Mutating an antibody Fv against a lambda repressor-like DNA-binding domain

The binder covered a largely polar surface of short helices and connecting loops on a lambda repressor-like DNA-binding domain from Desulfitobacterium hafniense. All structures and binding effects here were predicted, and none were measured.

Target: MSMERKIKTAAEYAEKSQAQLARDIDMTPSNFNQKLKRGTFTEEEFADMAKAMGAEFICKFRFPDGTEI

Starting Fv: VH: QVQLKQSGPGLVAPSQSLSITCTVSGFPLSALVVSWVRQPPGKGLEWLGVIELDGSTKYNSALKSRLTISKDNSKSQVFLKMNSLQSEDTARYYCASIDDGLSAFAYWGQGTSVTVSA VL: DVLMTQSPLSLPVSLGDQASISCRSSQSLLAYSGSNALEWYLQKPGQSPKLLIYKASNRYSGVPNRFSGSGSGTDFTLKISRVEAEDLGVYYCFQSTRLPQTFGGGTKLEIK

Here is the predicted structure of the unmutated complex.
Amino acid sequence: MSMERKIKTAAEYAEKSQAQLARDIDMTPSNFNQKLKRGTFTEEEFADMAKAMGAEFICKFRFPDGTEI
Amino acid sequence: QVQLKQSGPGLVAPSQSLSITCTVSGFPLSALVVSWVRQPPGKGLEWLGVIELDGSTKYNSALKSRLTISKDNSKSQVFLKMNSLQSEDTARYYCASIDDGLSAFAYWGQGTSVTVSA
Amino acid sequence: DVLMTQSPLSLPVSLGDQASISCRSSQSLLAYSGSNALEWYLQKPGQSPKLLIYKASNRYSGVPNRFSGSGSGTDFTLKISRVEAEDLGVYYCFQSTRLPQTFGGGTKLEIK
């Protein structure tokens, strides 16, 4: 599932429109839409979105020996 | 200057469908988030739904089975369609758009009066 | 749904009086960014609603400085320092933190 689809699905689960989520993280709807289409959100912006939706954003590198960072 | 102009008033028989067009001028519709709001006579405002910049829609859950919001960016038009109208759907219907910097309904259409009579 | 409760429902005033309208939400409207997702609209008789205040306390362009908004979280107030005839109508608060977006029930500002 693309990151765009994940963000849209998460926003729908949290009962928020994309415009509402943009406002929650102090971003214009236009800028939010551009970043959504281009895949240019920063890790900080993902974390902010997650908190605004009452969620946690988790990202990891997993190595062949099972180590996660 | 962003302007929203709506289609004219309608008299609708029970169980029929409603179609309203909101025409946007002064700014590209592709860059506007547009909501629909209604107001029964003598009563308050009720948010109906939104069409987002990418064309995705969200609806008031009480009405979503009967509502369709769509748009044509090339014609600068937003459409509201509602099926199976009943007397309680009698209201003035507004399109409204947010100002991107304010995220608030800064631009409102003039409203479309819809009467549902038996 | 986020319930928006306004008081009073009707507010009779004399011209020149101060007016105060309360709005209370059933959930906090304070966004993660630190701003409140609360707007005030005025609907004059026979007209579409017009934006007065956004983000709880910011006046929209062209709104006279006799209008001021305040509050945070769940409790918000709109004040008019000196009511003029053009201020008469119905005032609505509005939240946009959760779907469905919801309006308060309205406060009718009218002459005694």
């Amino acid at each position: 599932m693309s990151m765009e689809r994940k963000i849209k699905t998460a926003a729908e689960y949290a009962e928020k429109s994309q415009a509402q989520l943009a406002r929650d993280i102090d971003m214009t709807p236009s800028n939010f839409n551009q970043k959504l289409k281009r895949g240019t959100f920063t890790e900080e912006e993902f974390a902010d979105m997650a908190k605004a939706m009452g969620a946690e954003f988790i990202c990891k590198f997993r190595f062949p020996d099972g180590t996660e960072i | 200057q962003v302007q929203l102009k709506q289609s004219g008033p309608g008299l609708v028989a029970p169980s029929q469908s409603l179609s309203i067009t909101c025409t946007v001028s002064g700014f590209p519709l592709s860059a506007l988030v547009v909501s629909w709001v209604r107001q029964p006579p003598g009563k308050g405002l009720e948010w109906l739904g939104v069409i987002e910049l990418d064309g995705s829609t969200k609806y008031n859950s009480a009405l979503k089975s009967r509502l369709t919001i769509s748009k044509d960016n090339s014609k600068s038009q937003v459409f509201l369609k509602m099926n199976s109208l009943q007397s309680e759907d009698t209201a003035r219907y507004y399109c409204a758009s947010i100002d991107d910097g304010l995220s608030a309904f800064a631009y409102w259409g003039q409203g479309t009066s819809v009467t549902v009579s038996a | 749904d986020v319930l928006m409760t306004q008081s009073p429902l009707s507010l009779p005033v004399s011209l020149g009086d101060q007016a105060s309208i309360s709005c209370r939400s059933s959930q906090s409207l304070l966004a993660y960014s630190g701003s409140n997702a609360l707007e005030w609209y005025l609907q004059k008789p026979g007209q579409s609603p017009k934006l007065l205040i956004y983000k709880a306390s910011n006046r929209y362009s062209g709104v006279p400085n006799r209008f001021s908004g305040s509050g945070s979280g769940t409790d918000f107030t709109l004040k008019i320092s000196r009511v003029e005839a053009e201020d008469l109508g119905v005032y609505y608060c509005f939240q946009s933190t959760r779907l469905p977006q919801t309006f308060g029930g309205g406060t009718k500002l009218e002459i005694k």

Numbering runs sequentially along each chain. Binder residues are marked VH or VL, and unmarked residues belong to the target. The starting Fv was the first running best.

The first variant changed VH aspartate 100 to leucine and VH serine 103 to asparagine. The aspartate had hydrogen-bonded to Thr28 and Ser30, and the serine had lain against Arg23. After these mutations, the binder was predicted to bind more loosely. No reliable pose emerged, but leucine cannot hydrogen-bond to those two hydroxyls, which may have mattered.

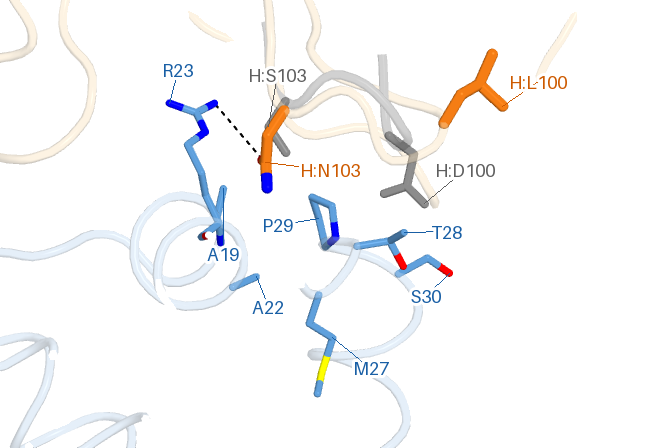
VH Asp100 to leucine and Ser103 to asparagine near Arg23, Thr28 and Ser30, with old side chains gray, new ones orange and target residues blue. The close-ups each come from a single predicted structure, whose polar contacts are dashed; a bond that most other predictions lack is treated as absent in the text.

Next came VH aspartate 54 to leucine, VH leucine 102 to tyrosine and VL lysine 55 to isoleucine. The aspartate had bonded to Lys8 and Gln18, while the other two grazed Arg23. Predicted binding got worse. The pose was uncertain, though losing the salt bridge to Lys8 was a plausible cost.

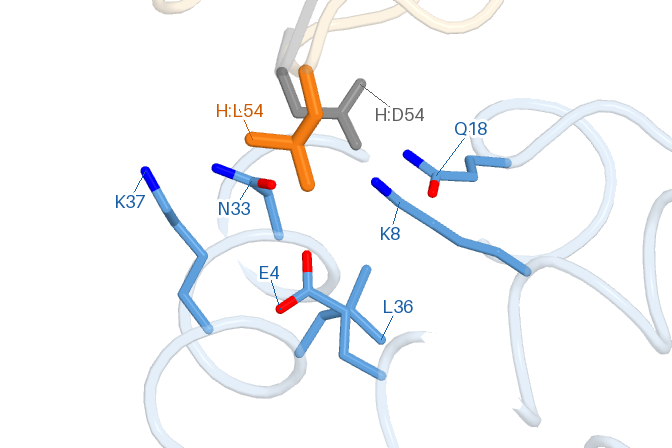
VH Asp54 to leucine near Glu4, Lys8 and Gln18.

VH alanine 31 to serine was paired with VL tyrosine 32 to phenylalanine. The alanine had brushed Ser30, and the tyrosine had rested on Asp48, Lys51 and Ala52, hydrogen-bonding to Asp48. Compared with the running best, predicted affinity was about unchanged. Phenylalanine kept the packing without the bond, suggesting that the hydroxyl was dispensable.

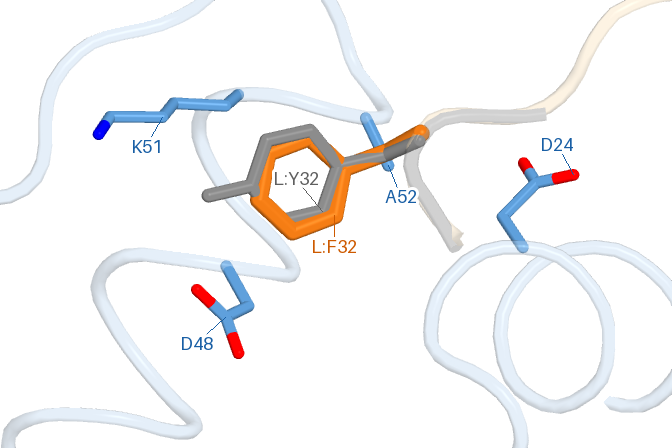
VL Tyr32 to phenylalanine beside Asp48, Lys51 and Ala52.

Three residues bordering Arg23 then changed together: VH serine 103 to asparagine, VL alanine 37 to proline and VL leucine 38 to isoleucine. The modelled complex was looser than with the running best. Without a dependable pose the cause stayed unclear, although proline can distort a loop.

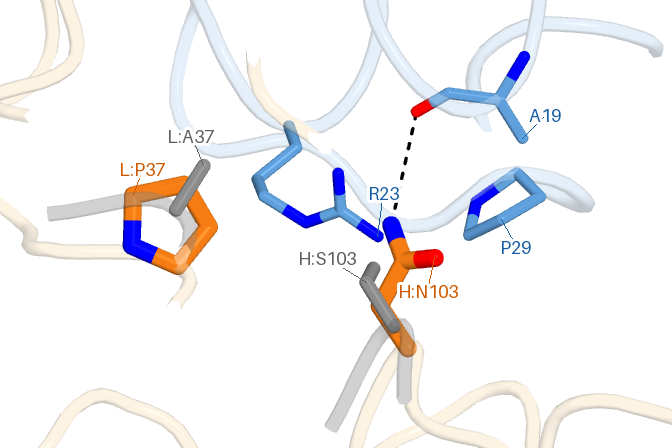
VH Ser103 to asparagine and VL Ala37 to proline near Arg23.

VH aspartate 100 to alanine came with VL arginine 98 to tyrosine. The aspartate had held Thr28 and Ser30, and the arginine had bonded to the Ala14 backbone. The resulting binder was expected to bind more weakly and could not be placed confidently. Like leucine, alanine offered those hydroxyls no partner, but the tyrosine could also have contributed.

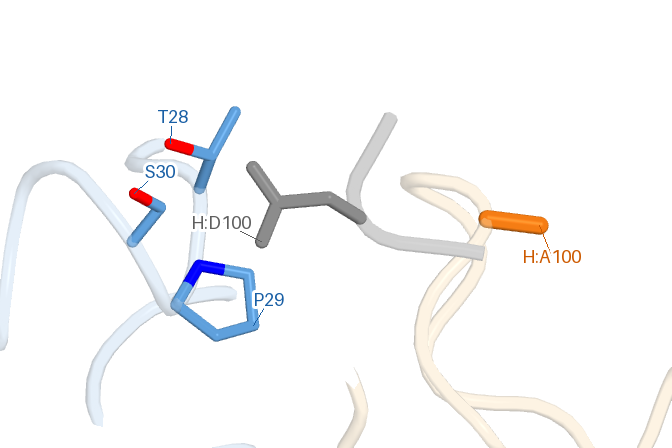
VH Asp100 to alanine near Thr28, Pro29 and Ser30.

Another variant took VH glutamate 52 to aspartate and VL alanine 37 to serine. The glutamate had bonded to the backbone of Gln18 and Ala19, and the alanine had touched Arg23. Computed binding declined, with no clear pose. Aspartate keeps the charge but is one carbon shorter, so it may have lacked the reach.

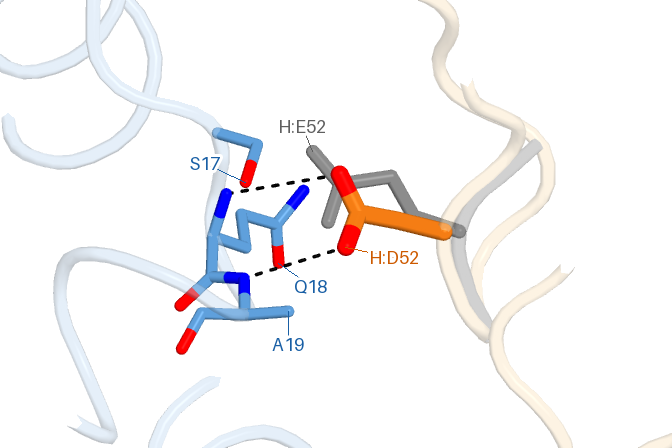
VH Glu52 to aspartate near Ser17, Gln18 and Ala19.

VH glutamate 52 to lysine was then combined with VH serine 103 to aspartate and VL serine 33 to threonine. The original residues had met Gln18 and Ala19, Arg23, and Asp24 and Asp26, respectively. The prediction showed a loss of affinity and no settled pose. Lysine cannot accept hydrogen bonds from backbone amides as glutamate can, which was one possible reason.

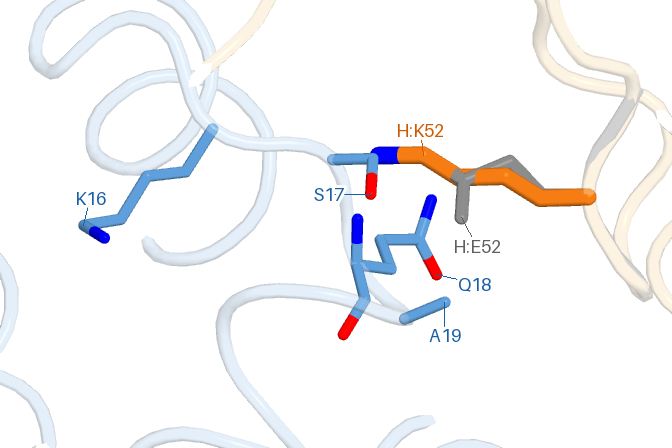
VH Glu52 to lysine near Gln18 and Ala19, with the variant laid onto the earlier design's pose.

The next mutations were VH leucine 102 to tryptophan, VH serine 103 to glutamine and VL alanine 31 to histidine. The first two positions had adjoined Arg23, and the third Asp24. This complex was predicted to be looser than with the running best. All three side chains grew, so crowding was conceivable, but the pose was too uncertain to tell.

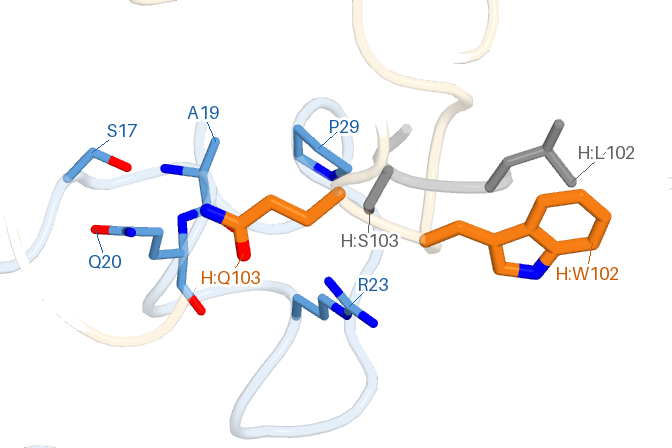
VH Leu102 to tryptophan and Ser103 to glutamine near Ala19, Arg23 and Pro29.

VH aspartate 54 to asparagine and VL tyrosine 32 to aspartate replaced the partners of Lys8 and Asp48, respectively. After these mutations, the binder was predicted to bind more loosely, again without a trustworthy pose. Asparagine cannot form a salt bridge, and the new aspartate may have been repelled by Asp48.

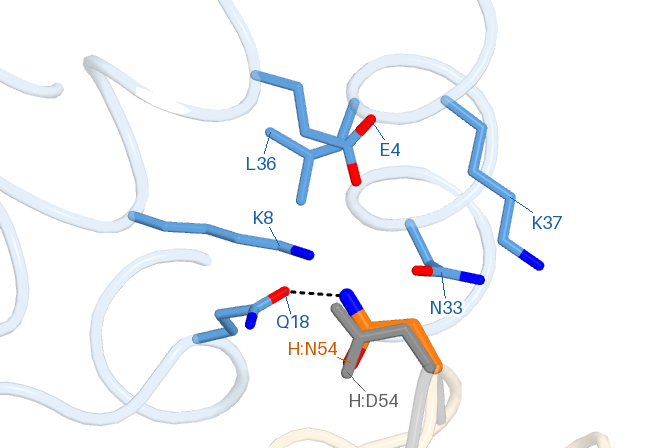
VH Asp54 to asparagine near Glu4, Lys8 and Gln18.

Then came VH lysine 58 to arginine, VL serine 33 to asparagine and VL glutamine 101 to asparagine. The lysine had skimmed Glu12 and Lys16, the serine had met Asp24 and Asp26, and the glutamine had grazed Gln20. Predicted binding got better, making this the running best. VH Arg58 lay against Glu12 and bonded to the Lys16 backbone, VL Asn33 bonded to Asp26 and the Arg23 backbone, and VL Asn101 bonded to Gln20. Any of these new hydrogen bonds could have helped.

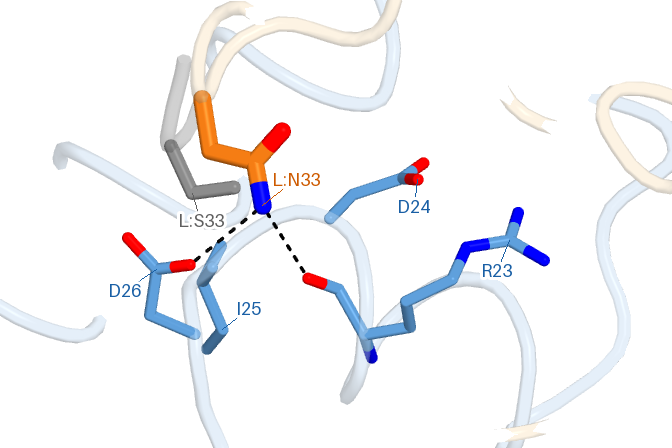
VL Ser33 to asparagine beside Arg23, Asp24 and Asp26.

On that background, VH glutamate 52 to aspartate and VH arginine 58 to alanine altered the residues gripping the backbone from Lys16 to Ala19. Against the running best, the variant showed a predicted loss of affinity. The aspartate kept the bond to Ala19 but not to Gln18, and the alanine made no lasting contact, so both were probably too short.

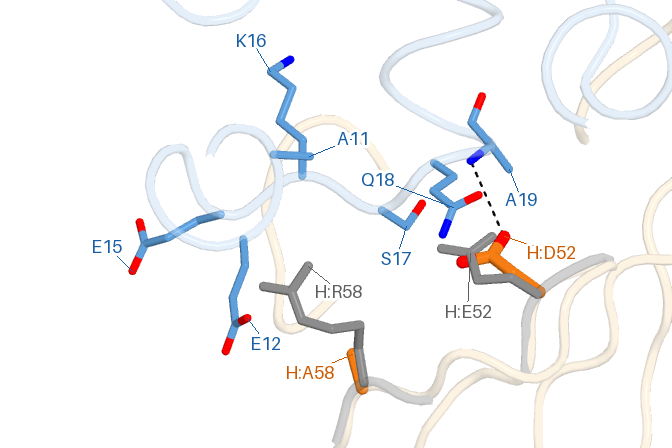
VH Glu52 to aspartate and Arg58 to alanine near Glu12, Lys16, Gln18 and Ala19.

VH serine 103 to asparagine was next paired with VL asparagine 33 to arginine. The serine had touched Arg23, and the asparagine had bonded to Asp26 and the Arg23 backbone. The modelled complex was tighter and became the running best. VL Arg33 formed salt bridges with Asp26 and Asp48, a natural match for that acidic patch, while VH Asn103 bonded to the Ala19 backbone and touched Pro29. The earlier setbacks with VH Asn103 may therefore have reflected the accompanying mutations or the different background.

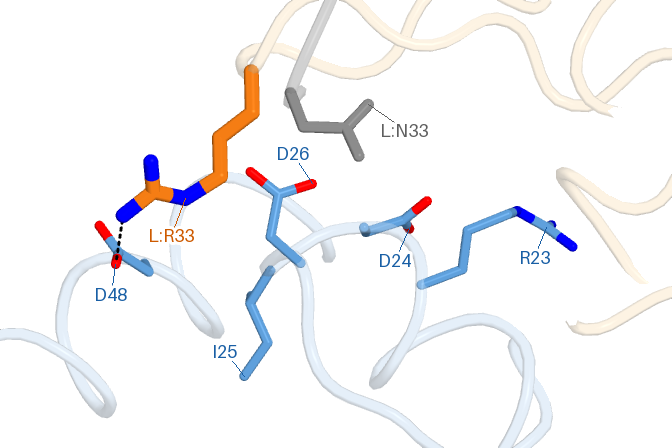
VL Asn33 to arginine near Ile25, Asp26 and Asp48.

VL arginine 33 to serine and VL asparagine 101 to glutamine restored two starting residues, replacing the partners of Asp26, Asp48 and Gln20. The binder was then expected to bind more loosely. Serine recovered backbone bonds but no salt bridges, and glutamine hardly reached Gln20. Either loss could have counted.

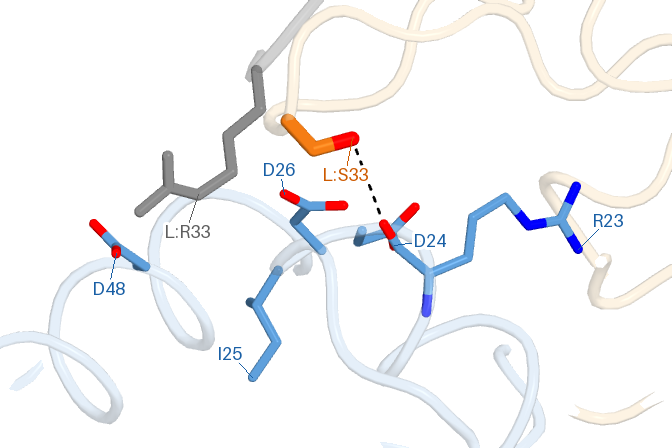
VL Arg33 to serine near Asp24, Asp26 and Asp48.

Another variant changed VL arginine 33 to asparagine, VL serine 96 to arginine and VL asparagine 101 to serine. These had engaged the two aspartates, Gln20 and Arg23, and Gln20, respectively. Predicted binding stayed about where it was, and the running best stood. VL Asn33 bonded to Asp26 and the nearby backbone, VL Ser101 still bonded to Gln20, and VL Arg96 lost the bonds to Arg23. The contacts did not explain why these losses cost so little.

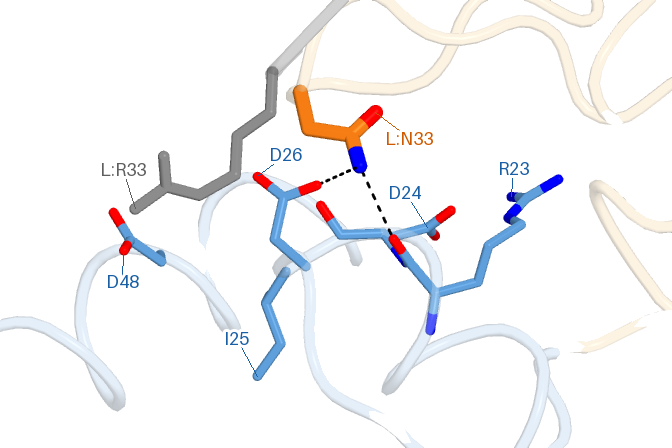
VL Arg33 to asparagine near Arg23, Asp24, Asp26 and Asp48.

VH leucine 53 to isoleucine came with VL alanine 31 to asparagine. The leucine had covered Pro29, Ser30 and Asn33, and the alanine had touched Asp24. The variant showed a predicted gain in affinity and became the running best. Isoleucine covered the same residues, VL Asn31 hydrogen-bonded to Asp24, and VL Tyr32 lost its bond to Asp48. The new bond or a snugger isoleucine fit might have been responsible.

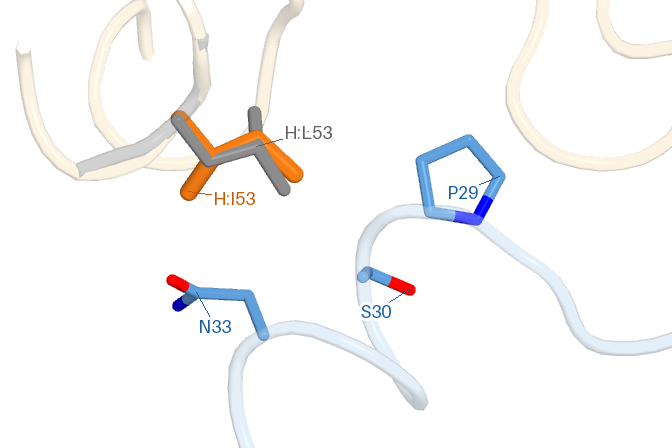
VH Leu53 to isoleucine against Pro29, Ser30 and Asn33.

VL arginine 33 to asparagine was then paired with VL arginine 98 to lysine. The first arginine had bridged Asp26 and Asp48, and the second had bonded to the Ala14 backbone. The computed complex was looser than with the running best. Lysine kept the Ala14 bond, but the salt bridges vanished and VL Asn31 shifted to the Asp24 backbone. That pointed toward VL position 33, although asparagine had been tolerated there in other company.

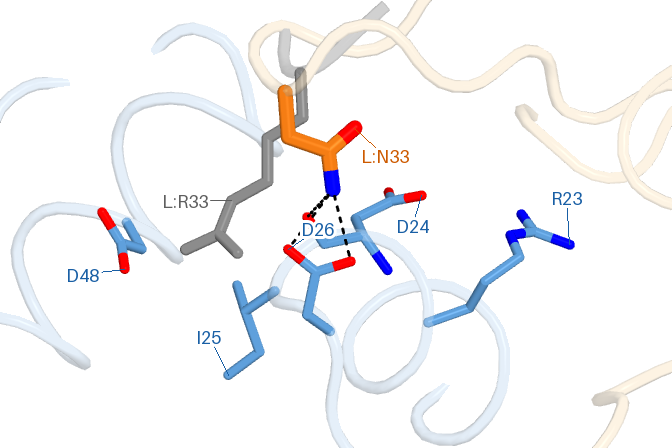
VL Arg33 to asparagine near Asp24, Asp26 and Asp48.

VL serine 35 to asparagine also came with VL arginine 98 to lysine. The serine had made no persistent contact, and the arginine had bonded to Ala14. After these mutations, the binder was expected to bind about as before. The asparagine grazed Asp26, the lysine only brushed Ala14, Glu15 and Gln20, and VL Asn31 lost its bond to Asp24. Neither lost bond therefore seemed essential.

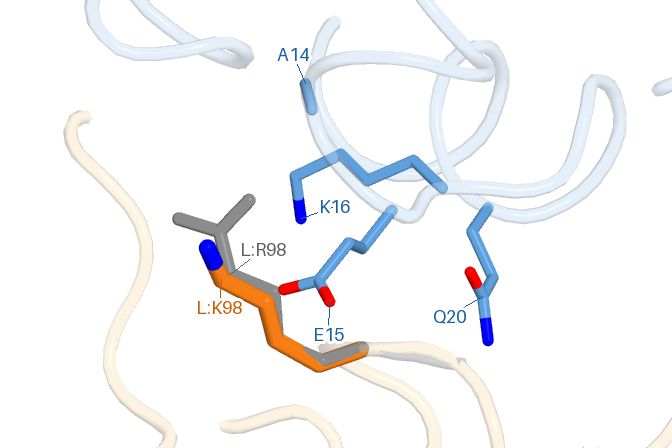
VL Arg98 to lysine near Ala14, Glu15, Lys16 and Gln20.

The best design overall carried VH Ile53, Arg58 and Asn103 with VL Asn31, Arg33 and Asn101. It was predicted to bind far better than the starting Fv, with moderate confidence in the modelled interface.

Final Fv: VH: QVQLKQSGPGLVAPSQSLSITCTVSGFPLSALVVSWVRQPPGKGLEWLGVIEIDGSTRYNSALKSRLTISKDNSKSQVFLKMNSLQSEDTARYYCASIDDGLNAFAYWGQGTSVTVSA VL: DVLMTQSPLSLPVSLGDQASISCRSSQSLLNYRGSNALEWYLQKPGQSPKLLIYKASNRYSGVPNRFSGSGSGTDFTLKISRVEAEDLGVYYCFQSTRLPNTFGGGTKLEIK

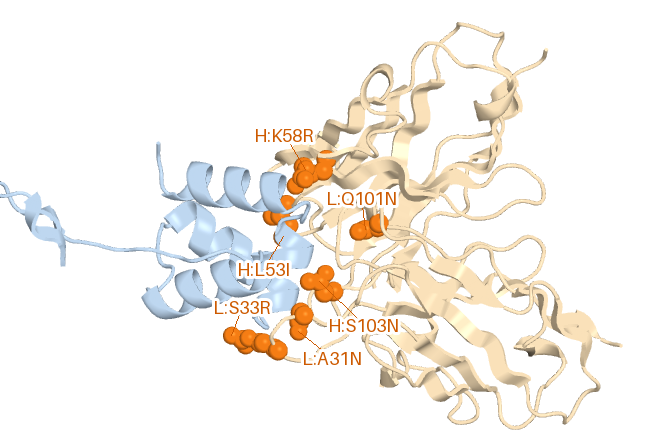
The whole final complex, with the target pale blue, the binder pale orange and side chains that differ from the start as orange spheres.

Since mutations always came in groups, the lessons for single positions remained inferences. The predictions favored keeping three VH acids: Glu52 for its reach to the Gln18 and Ala19 backbone, Asp54 for Lys8, and Asp100 for Thr28 and Ser30. They favored arginine at VL 33 facing Asp26 and Asp48, and at VH 58 beside Glu12. Compact hydrogen-bonding side chains suited VH 103, VL 31 and VL 101, while a branched hydrophobe at VH 53 covered Pro29 and an aromatic ring at VL 32 covered Lys51 and Ala52. The changes to avoid were shortening, neutralizing or reversing the VH acids, and, less certainly, placing an acid near Asp48 or large aromatic groups beside Arg23.